# Side-chain substitutions in a minibinder against OrfD

The target is OrfD from *Brachyspira hyodysenteriae*.

Target sequence: MYLPIAEKKKQQLIAKYNIEKEIIALENVILNKPSIIETDQFYTINGHKFPIYKRSSSAIFSSNICLKDQLILFFIRCNDKVLFTDIKFEE

Starting binder sequence: NSSSESKSDKIKNKGAEAYLNGSKKLVDEIKKDPKKFDKKEVIEKLKDILEFLKELLGPNNKKFKKVKKKIKKLIKQLQ

This is the structural model for those sequences.
């Protein structure tokens, strides 16, 4: 489940880079409790602070392979569910 | 009771196929022109890909084991 702004960013990245399958793979990894990094940031819901975690993956697609390209998905854990709060593609 | 593939499994397989195919393509591109790539960056990227694929597919997945063998061989050749 994505925050509305994060869903919009996801759709923009899919349109620009055609990386929907790579995003799905990263979502699946996060849902299966992988190695993750806790950020210094918090997401606040009704006065409750939740630590923001991130997981990155290589954006391995098509003829434009660049070793520096990284897909990063940010999320919190709330009520035994994952809520995706942001997504970035770093070139 | 149906044996048909679930929607969740179909979505998971699409992501897994994309990463498997991309990983194989990256290995091939590095082998084709190793001088094009920074050696340290390549080794780090390949190790990250191994861990990601292991988490995505599981350590006993046949497709993962096949790609793992290729990636480890390439890392050894680069070191």
């Amino acid at each position: 489940m994505y925050l509305p702004i994060a869903e919009k960013k996801k759709q923009q990245l899919i349109a620009k880079y055609n990386i929907e399958k790579e995003i799905i793979a990263l979502e699946n990894v996060i849902l299966n409790k992988p190695s993750i990094i806790e950020t210094d940031q918090f997401y606040t819901i009704n006065g409750h602070k939740f630590p923001i975690y991130k997981r990155s993956s290589s954006a391995i697609f098509s003829s434009n392979i660049c070793l520096k390209d990284q897909l990063i998905l940010f999320f919190i854990r709330c009520n035994d569910k994952v809520l995706f709060t942001d997504i970035k593609f770093e070139e | 009771n149906s044996s048909s593939e679930s929607k969740s499994d179909k979505i998971k397989n699409k992501g897994a196929e994309a990463y498997l195919n991309g990983s194989k393509k990256l290995v091939d591109e590095i082998k084709k022109d190793p001088k094009k790539f920074d050696k340290k960056e390549v080794i780090e990227k390949l190790k990250d890909i191994l861990e990601f694929l292991k988490e995505l597919l599981g350590p006993n997945n046949k497709k993962f084991k096949k790609v793992k063998k290729k990636i480890k061989k390439l890392i050894k050749q680069l070191q």

All structures and binding effects here are model predictions, and experiments might show otherwise.

## Y19F

Y19F, in the binder's first helix, increases predicted affinity. The tyrosine lies against target E22, A25 and S58, hydrogen bonding to S57 and the backbone of S58. Phenylalanine gives up those bonds, keeps E22 and A25, and reaches A59. The site may suit a plain aromatic ring better than one whose hydroxyl needs a polar partner. This candidate becomes the incumbent.

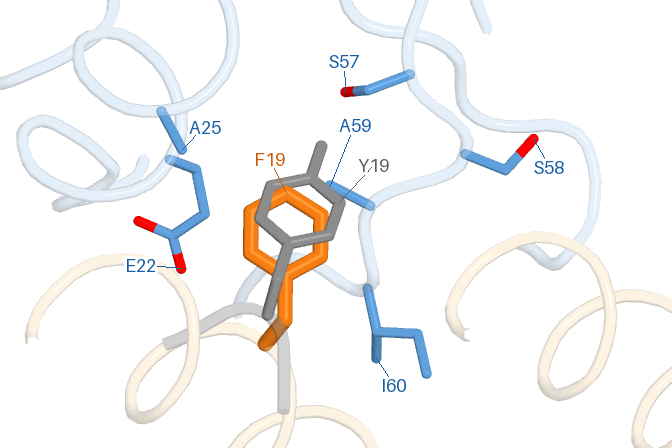
Y19F near target E22, A25 and S57 to I60, with the old side chain gray, the new one orange and target residues blue. In every panel, a dashed line is a polar contact in that particular model; the description keeps to bonds found in a majority of the models.

## F37Y

With F37Y, the candidate is expected to be a much weaker binder. In the incumbent, this loop phenylalanine rests on target I65 and L67, whereas the candidate cannot be placed reliably on the target. The added hydroxyl may be hard to accommodate beside those nonpolar residues in this version of the binder. The incumbent stays.

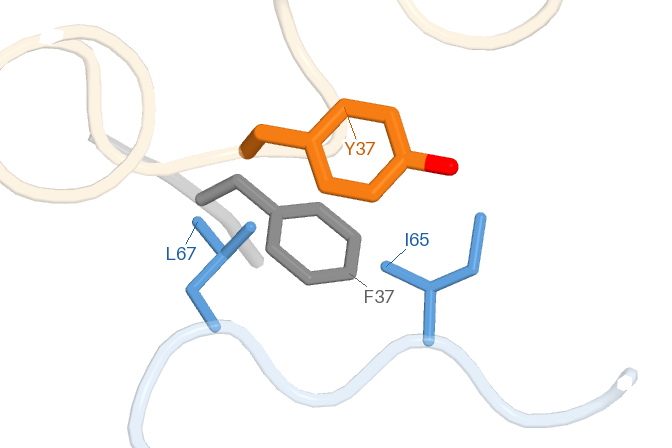
F37Y beside target I65 and L67.

## K45M

K45M, in the second helix, sharply decreases predicted affinity and is discarded. The lysine contacts target L67, and with methionine no dependable binding arrangement emerges. Methionine keeps a long, flexible chain but lacks the charged amine, which suggests that nonpolar contact alone is insufficient here.

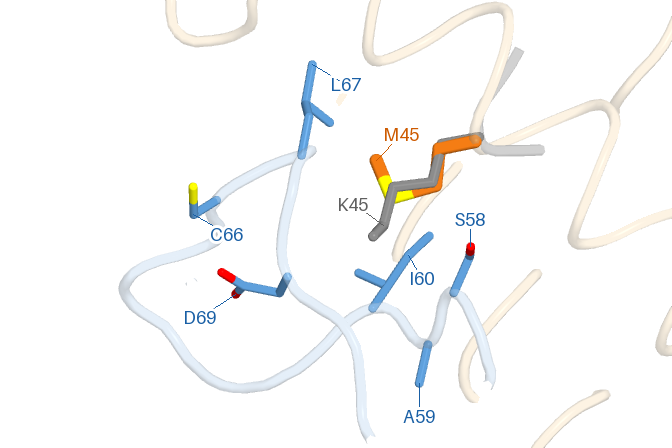
K45M, with the candidate overlaid on the earlier design's pose, near target S58 to I60, C66, L67 and D69.

## G15T, K25E and I49N

Combining G15T and K25E in the first helix with I49N in the second lowers predicted affinity greatly. None of the original residues touches the target consistently in the incumbent, yet the candidate's placement becomes uncertain. Lost contacts therefore offer no explanation. The substitutions add bulk, reverse a charge and make a hydrophobic position polar, and any could disturb the binder. All are dropped.

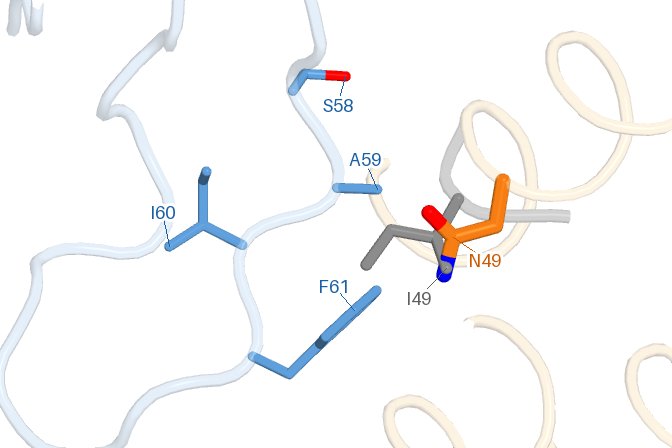
I49N near target S58, A59, I60 and F61.

## F37Y, E41Q and F52L

The candidate carrying F37Y, E41Q and F52L is predicted to bind far more weakly. No reliable complex is modelled. In the incumbent, binder F37 meets target I65 and L67, binder E41 grazes L67, and binder F52 spans target A25, L26, V29 and S57. Leucine might cover that last patch less fully, but F37Y alone already causes a large loss on this incumbent, so the other substitutions cannot be judged. The incumbent is retained.

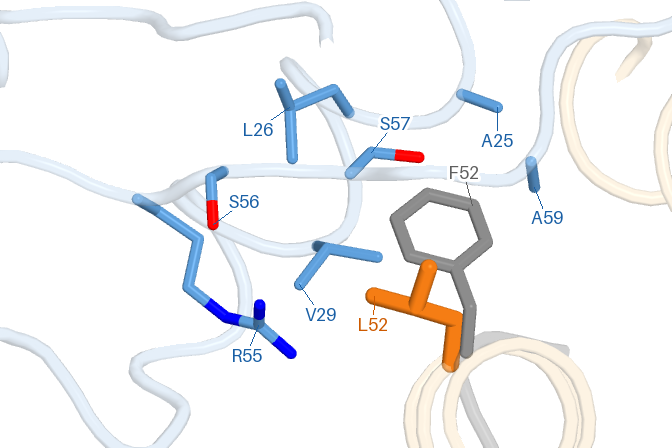
F52L among target A25, L26, V29, R55 to S57 and A59.

## G22K

Predicted affinity increases with G22K. The glycine, in the first helix, has no regular contact with the target. Lysine reaches target E22 and F61, forming a salt bridge with the glutamate and a hydrogen bond to the F61 backbone. Binder F19 also gains target I60, and binder K45 gains S58. The improvement plausibly comes from filling unused space with a complementary charge, perhaps helped by lysine's greater helix propensity. G22K is carried forward.

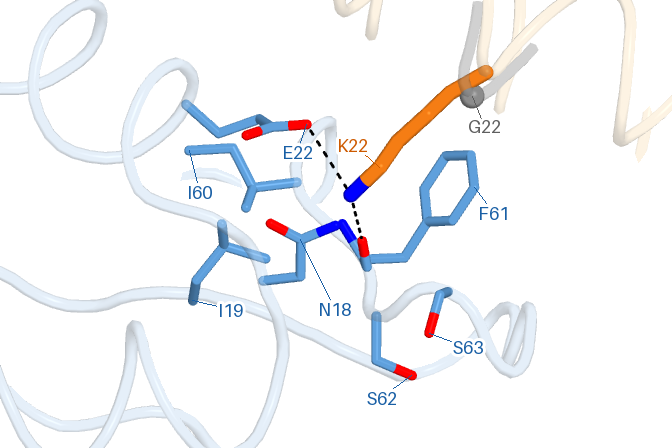
G22K near target N18, I19, E22 and I60 to S63.

## D48W

A much weaker binder is expected from D48W, in the second helix. The aspartate hydrogen bonds to target S58, while the tryptophan candidate finds no convincing position on the target. A bulky ring probably fits poorly where a short carboxylate meets a serine. The incumbent keeps D48.

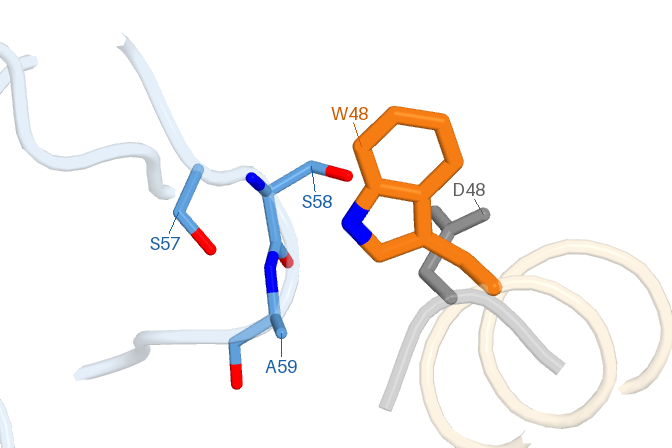
D48W, with the candidate overlaid on the earlier design's pose, beside target S57, S58 and A59.

## K14E, K25R and F37Y

Together, K14E, K25R and F37Y yield a stronger predicted binder. Binder position 14 brushes target K21 before and after, although glutamate is the more complementary charge. At position 25, arginine loses the lysine's marginal contact with target I65. Binder Y37 keeps target L67, leaves I65 and hydrogen bonds to the S63 backbone. Elsewhere, binder I11, I49 and L56 gain target I24, F61 and N28, respectively.

The contrast with F37Y alone suggests that context matters: the binder now also carries K22, E14 and R25, and the hydroxyl has a partner. No single substitution can take the credit, and all three enter the incumbent.

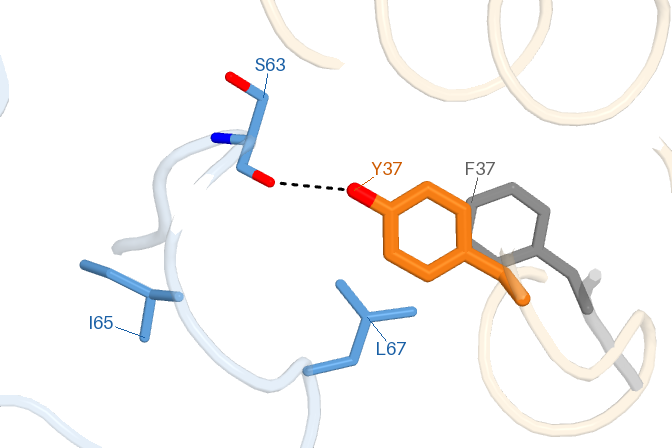
F37Y with target S63, I65 and L67.

## F19Y

The reversion F19Y decreases predicted affinity substantially and is rejected. Tyrosine keeps target E22 and A59 and hydrogen bonds to the A59 backbone, but loses I60. Although some contacts appear elsewhere, binder I11 leaves target I24, binder A18 leaves E22, and binder Y37 loses its bond to S63. As in the first comparison, the hydroxyl's bonding does not seem to repay the cost of accommodating it.

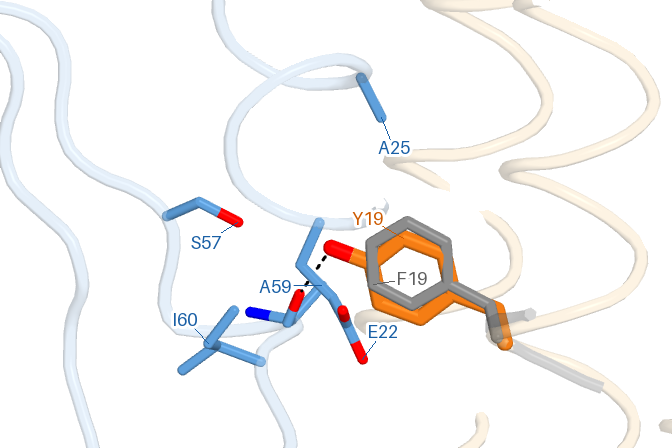
F19Y near target E22, A25, S57, A59 and I60.

## N61V

N61V, in a binder loop, brings a large fall in predicted affinity. Neither residue engages the target steadily. Binder V42 and K45 gain contacts, but binder A18 loses target E22, and binder K22 and Y37 lose their bonds to the backbones of target N18 and S63. The effect is presumably indirect, since asparagine supports turn geometries that branched valine disfavors. N61 stays.

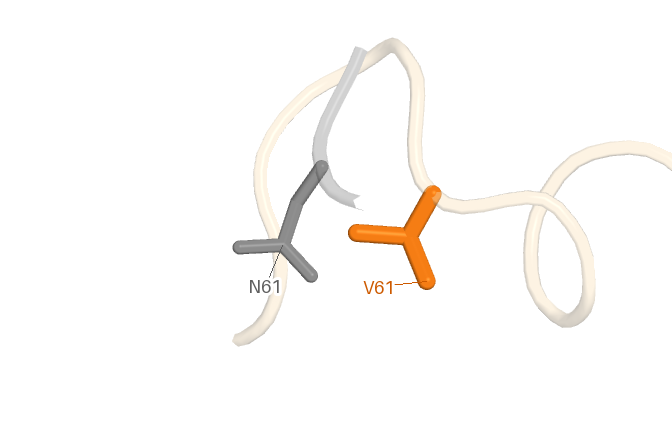
N61V, with no target residue close enough to be drawn.

## L57K

With L57K, in the second helix, the binder is expected to be far weaker. The leucine makes no persistent target contact, and lysine only skims target N32. The binder shifts on the target: its K22 and L26 move onto target I60, while its F19 loses E22 and I60. Leucine may support the binder's own packing in a way that a charged residue cannot. The substitution is not kept.

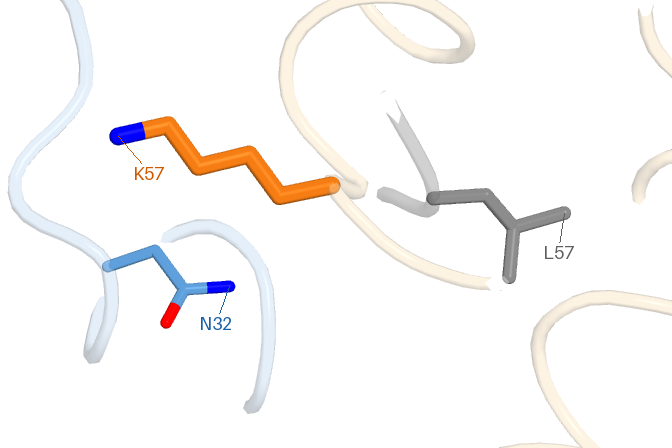
L57K beside target N32.

## V27T

Predicted affinity is essentially unchanged by V27T. Neither side chain at this first-helix position makes lasting contact with the target, and their similar shapes may explain the tolerance. The incumbent retains valine.

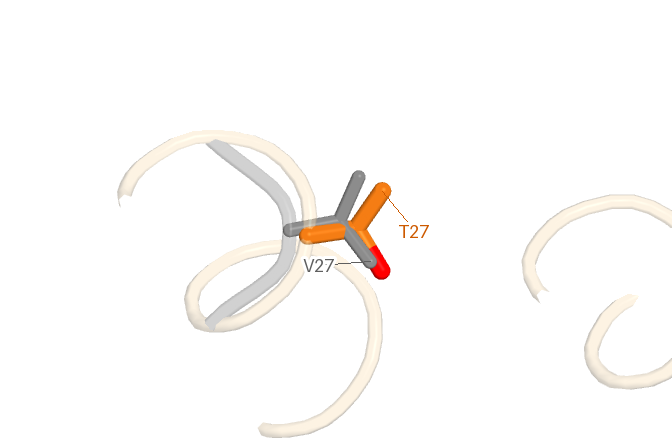
V27T, with no target residue near enough to appear.

## V42A

V42A, in the second helix, markedly decreases predicted affinity. Both valine and alanine sit at the edge of contact with target L67, so direct contact explains little. New contacts form elsewhere, but the A18, K22 and Y37 interactions lost with N61V disappear again. The smaller side chain may leave the binder's helices less well supported. The incumbent stands.

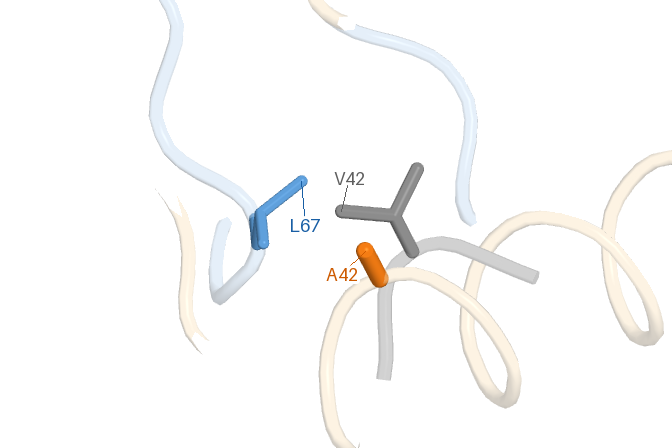
V42A near target L67, with the old binder overlaid on the new pose.

## F19Y, L57K and I71L

A far weaker binder is predicted when F19Y and L57K are combined with I71L. Binder Y19 again lacks the contact with target I60, and binder K57 just reaches target N32. Position 71, in the third helix, has no steady partner on the target with either residue. F19Y and L57K each cause large losses alone, so the effect of I71L remains unknown. None is adopted.

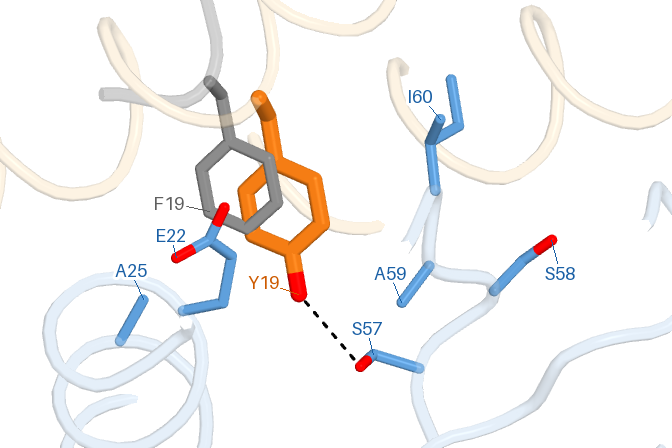
F19Y near target E22, A25 and S57 to I60.

## E14T, Y37Q and F52L

E14T, Y37Q and F52L together reduce predicted affinity severely. The candidate has no trustworthy placement. It gives up the charge near target K21, the tyrosine that joins target S63 and L67, and the phenylalanine covering target A25, L26, V29 and A59. Removing both rings is a plausible cause, though the contributions cannot be separated. The incumbent is unchanged.

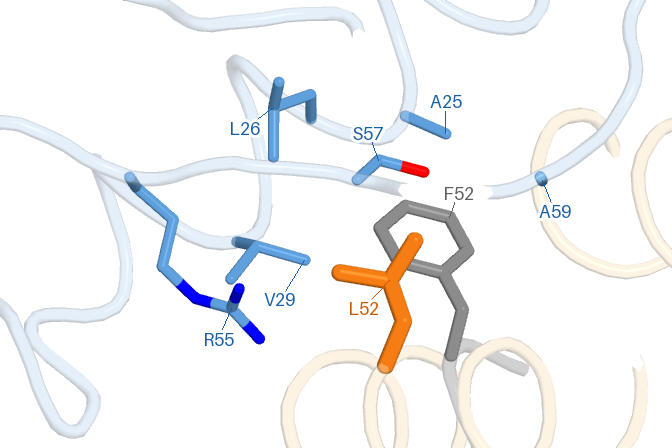
F52L among target A25, L26, V29, R55, S57 and A59.

## I11V, Y37N and K45L

Predicted affinity drops steeply with I11V, Y37N and K45L, and the candidate is set aside. How it would sit on the target is unresolved. In the incumbent, binder I11 meets target I24 and N28, and binder Y37 engages S63 and L67. Binder K45 lies against target F61 and L67 while hydrogen bonding to the backbones of S58 and L67. Every replacement is shorter, and leucine cannot make the lysine's side-chain bonds. This agrees with K45M without isolating a cause.

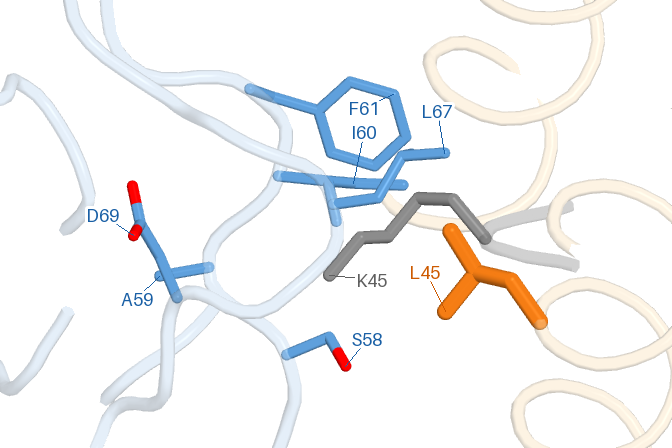
K45L near target S58 to F61, L67 and D69.

## L53I

L53I, in the second helix, is expected to make a much weaker binder. Neither isomer contacts the target consistently. Binder L26 trades target F61 for L67, binder A18 loses target E22, and binder K22 loses its bond to target N18. Branching nearer the backbone may alter how the helices fit together. The incumbent keeps leucine.

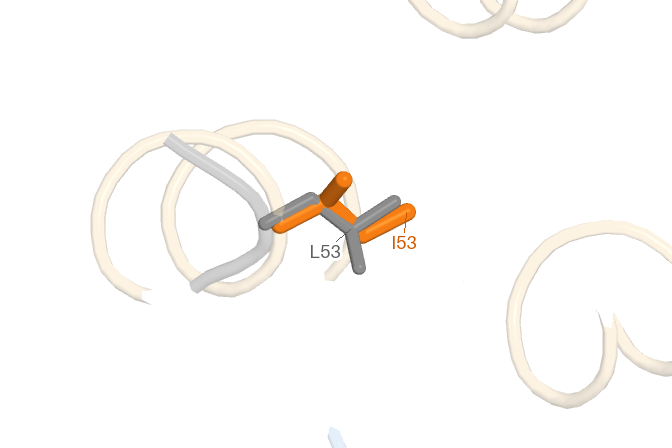
L53I, with no target residue within drawing range.

## The resulting design

The best design overall carries K14E, Y19F, G22K, K25R and F37Y. It is expected to be a much stronger binder than the starting design, and its interface is modelled with confidence.

Final binder sequence: NSSSESKSDKIKNEGAEAFLNKSKRLVDEIKKDPKKYDKKEVIEKLKDILEFLKELLGPNNKKFKKVKKKIKKLIKQLQ

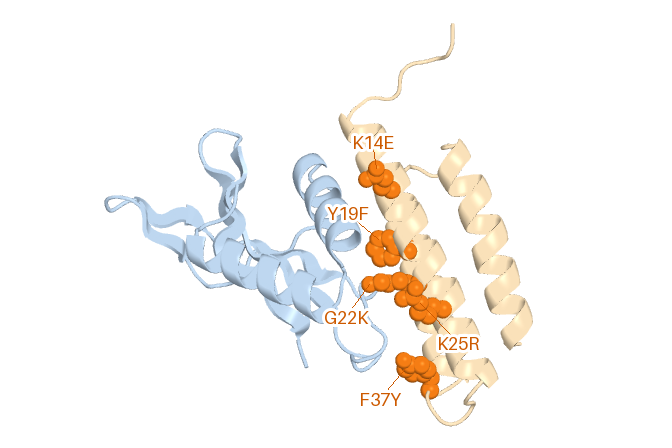
The final complex, with the target pale blue, the binder pale orange and side chains that differ from the start as orange spheres.

## What OrfD wants from a binder

The predictions favor nonpolar coverage of the target's helical face and adjoining loop. Binder F52 and L56 cover the patch around target A25 and V29, binder I11 meets I24 and N28, and binder L26 and I49 meet F61. At binder position 19, against target E22, A59 and I60, phenylalanine is preferred to tyrosine.

Around this surface, the predictions favor well-matched polar groups: lysine at binder position 22 for target E22, lysine at 45 for the backbones of target S58 and L67, and a small hydrogen-bonding residue at 48 for target S58. Tyrosine at 37 is favored only in the later context, where it reaches the target S63 backbone. Binder E41 and E55 form salt bridges with target K68 and R55, though neither is tested alone.

The predictions argue against a nonpolar residue at binder position 45, a bulky ring at 48, and combinations that remove the ring at 52. They also favor retaining binder V42, L53, L57 and N61, which have little or no contact with the target but may hold the binding surface in shape.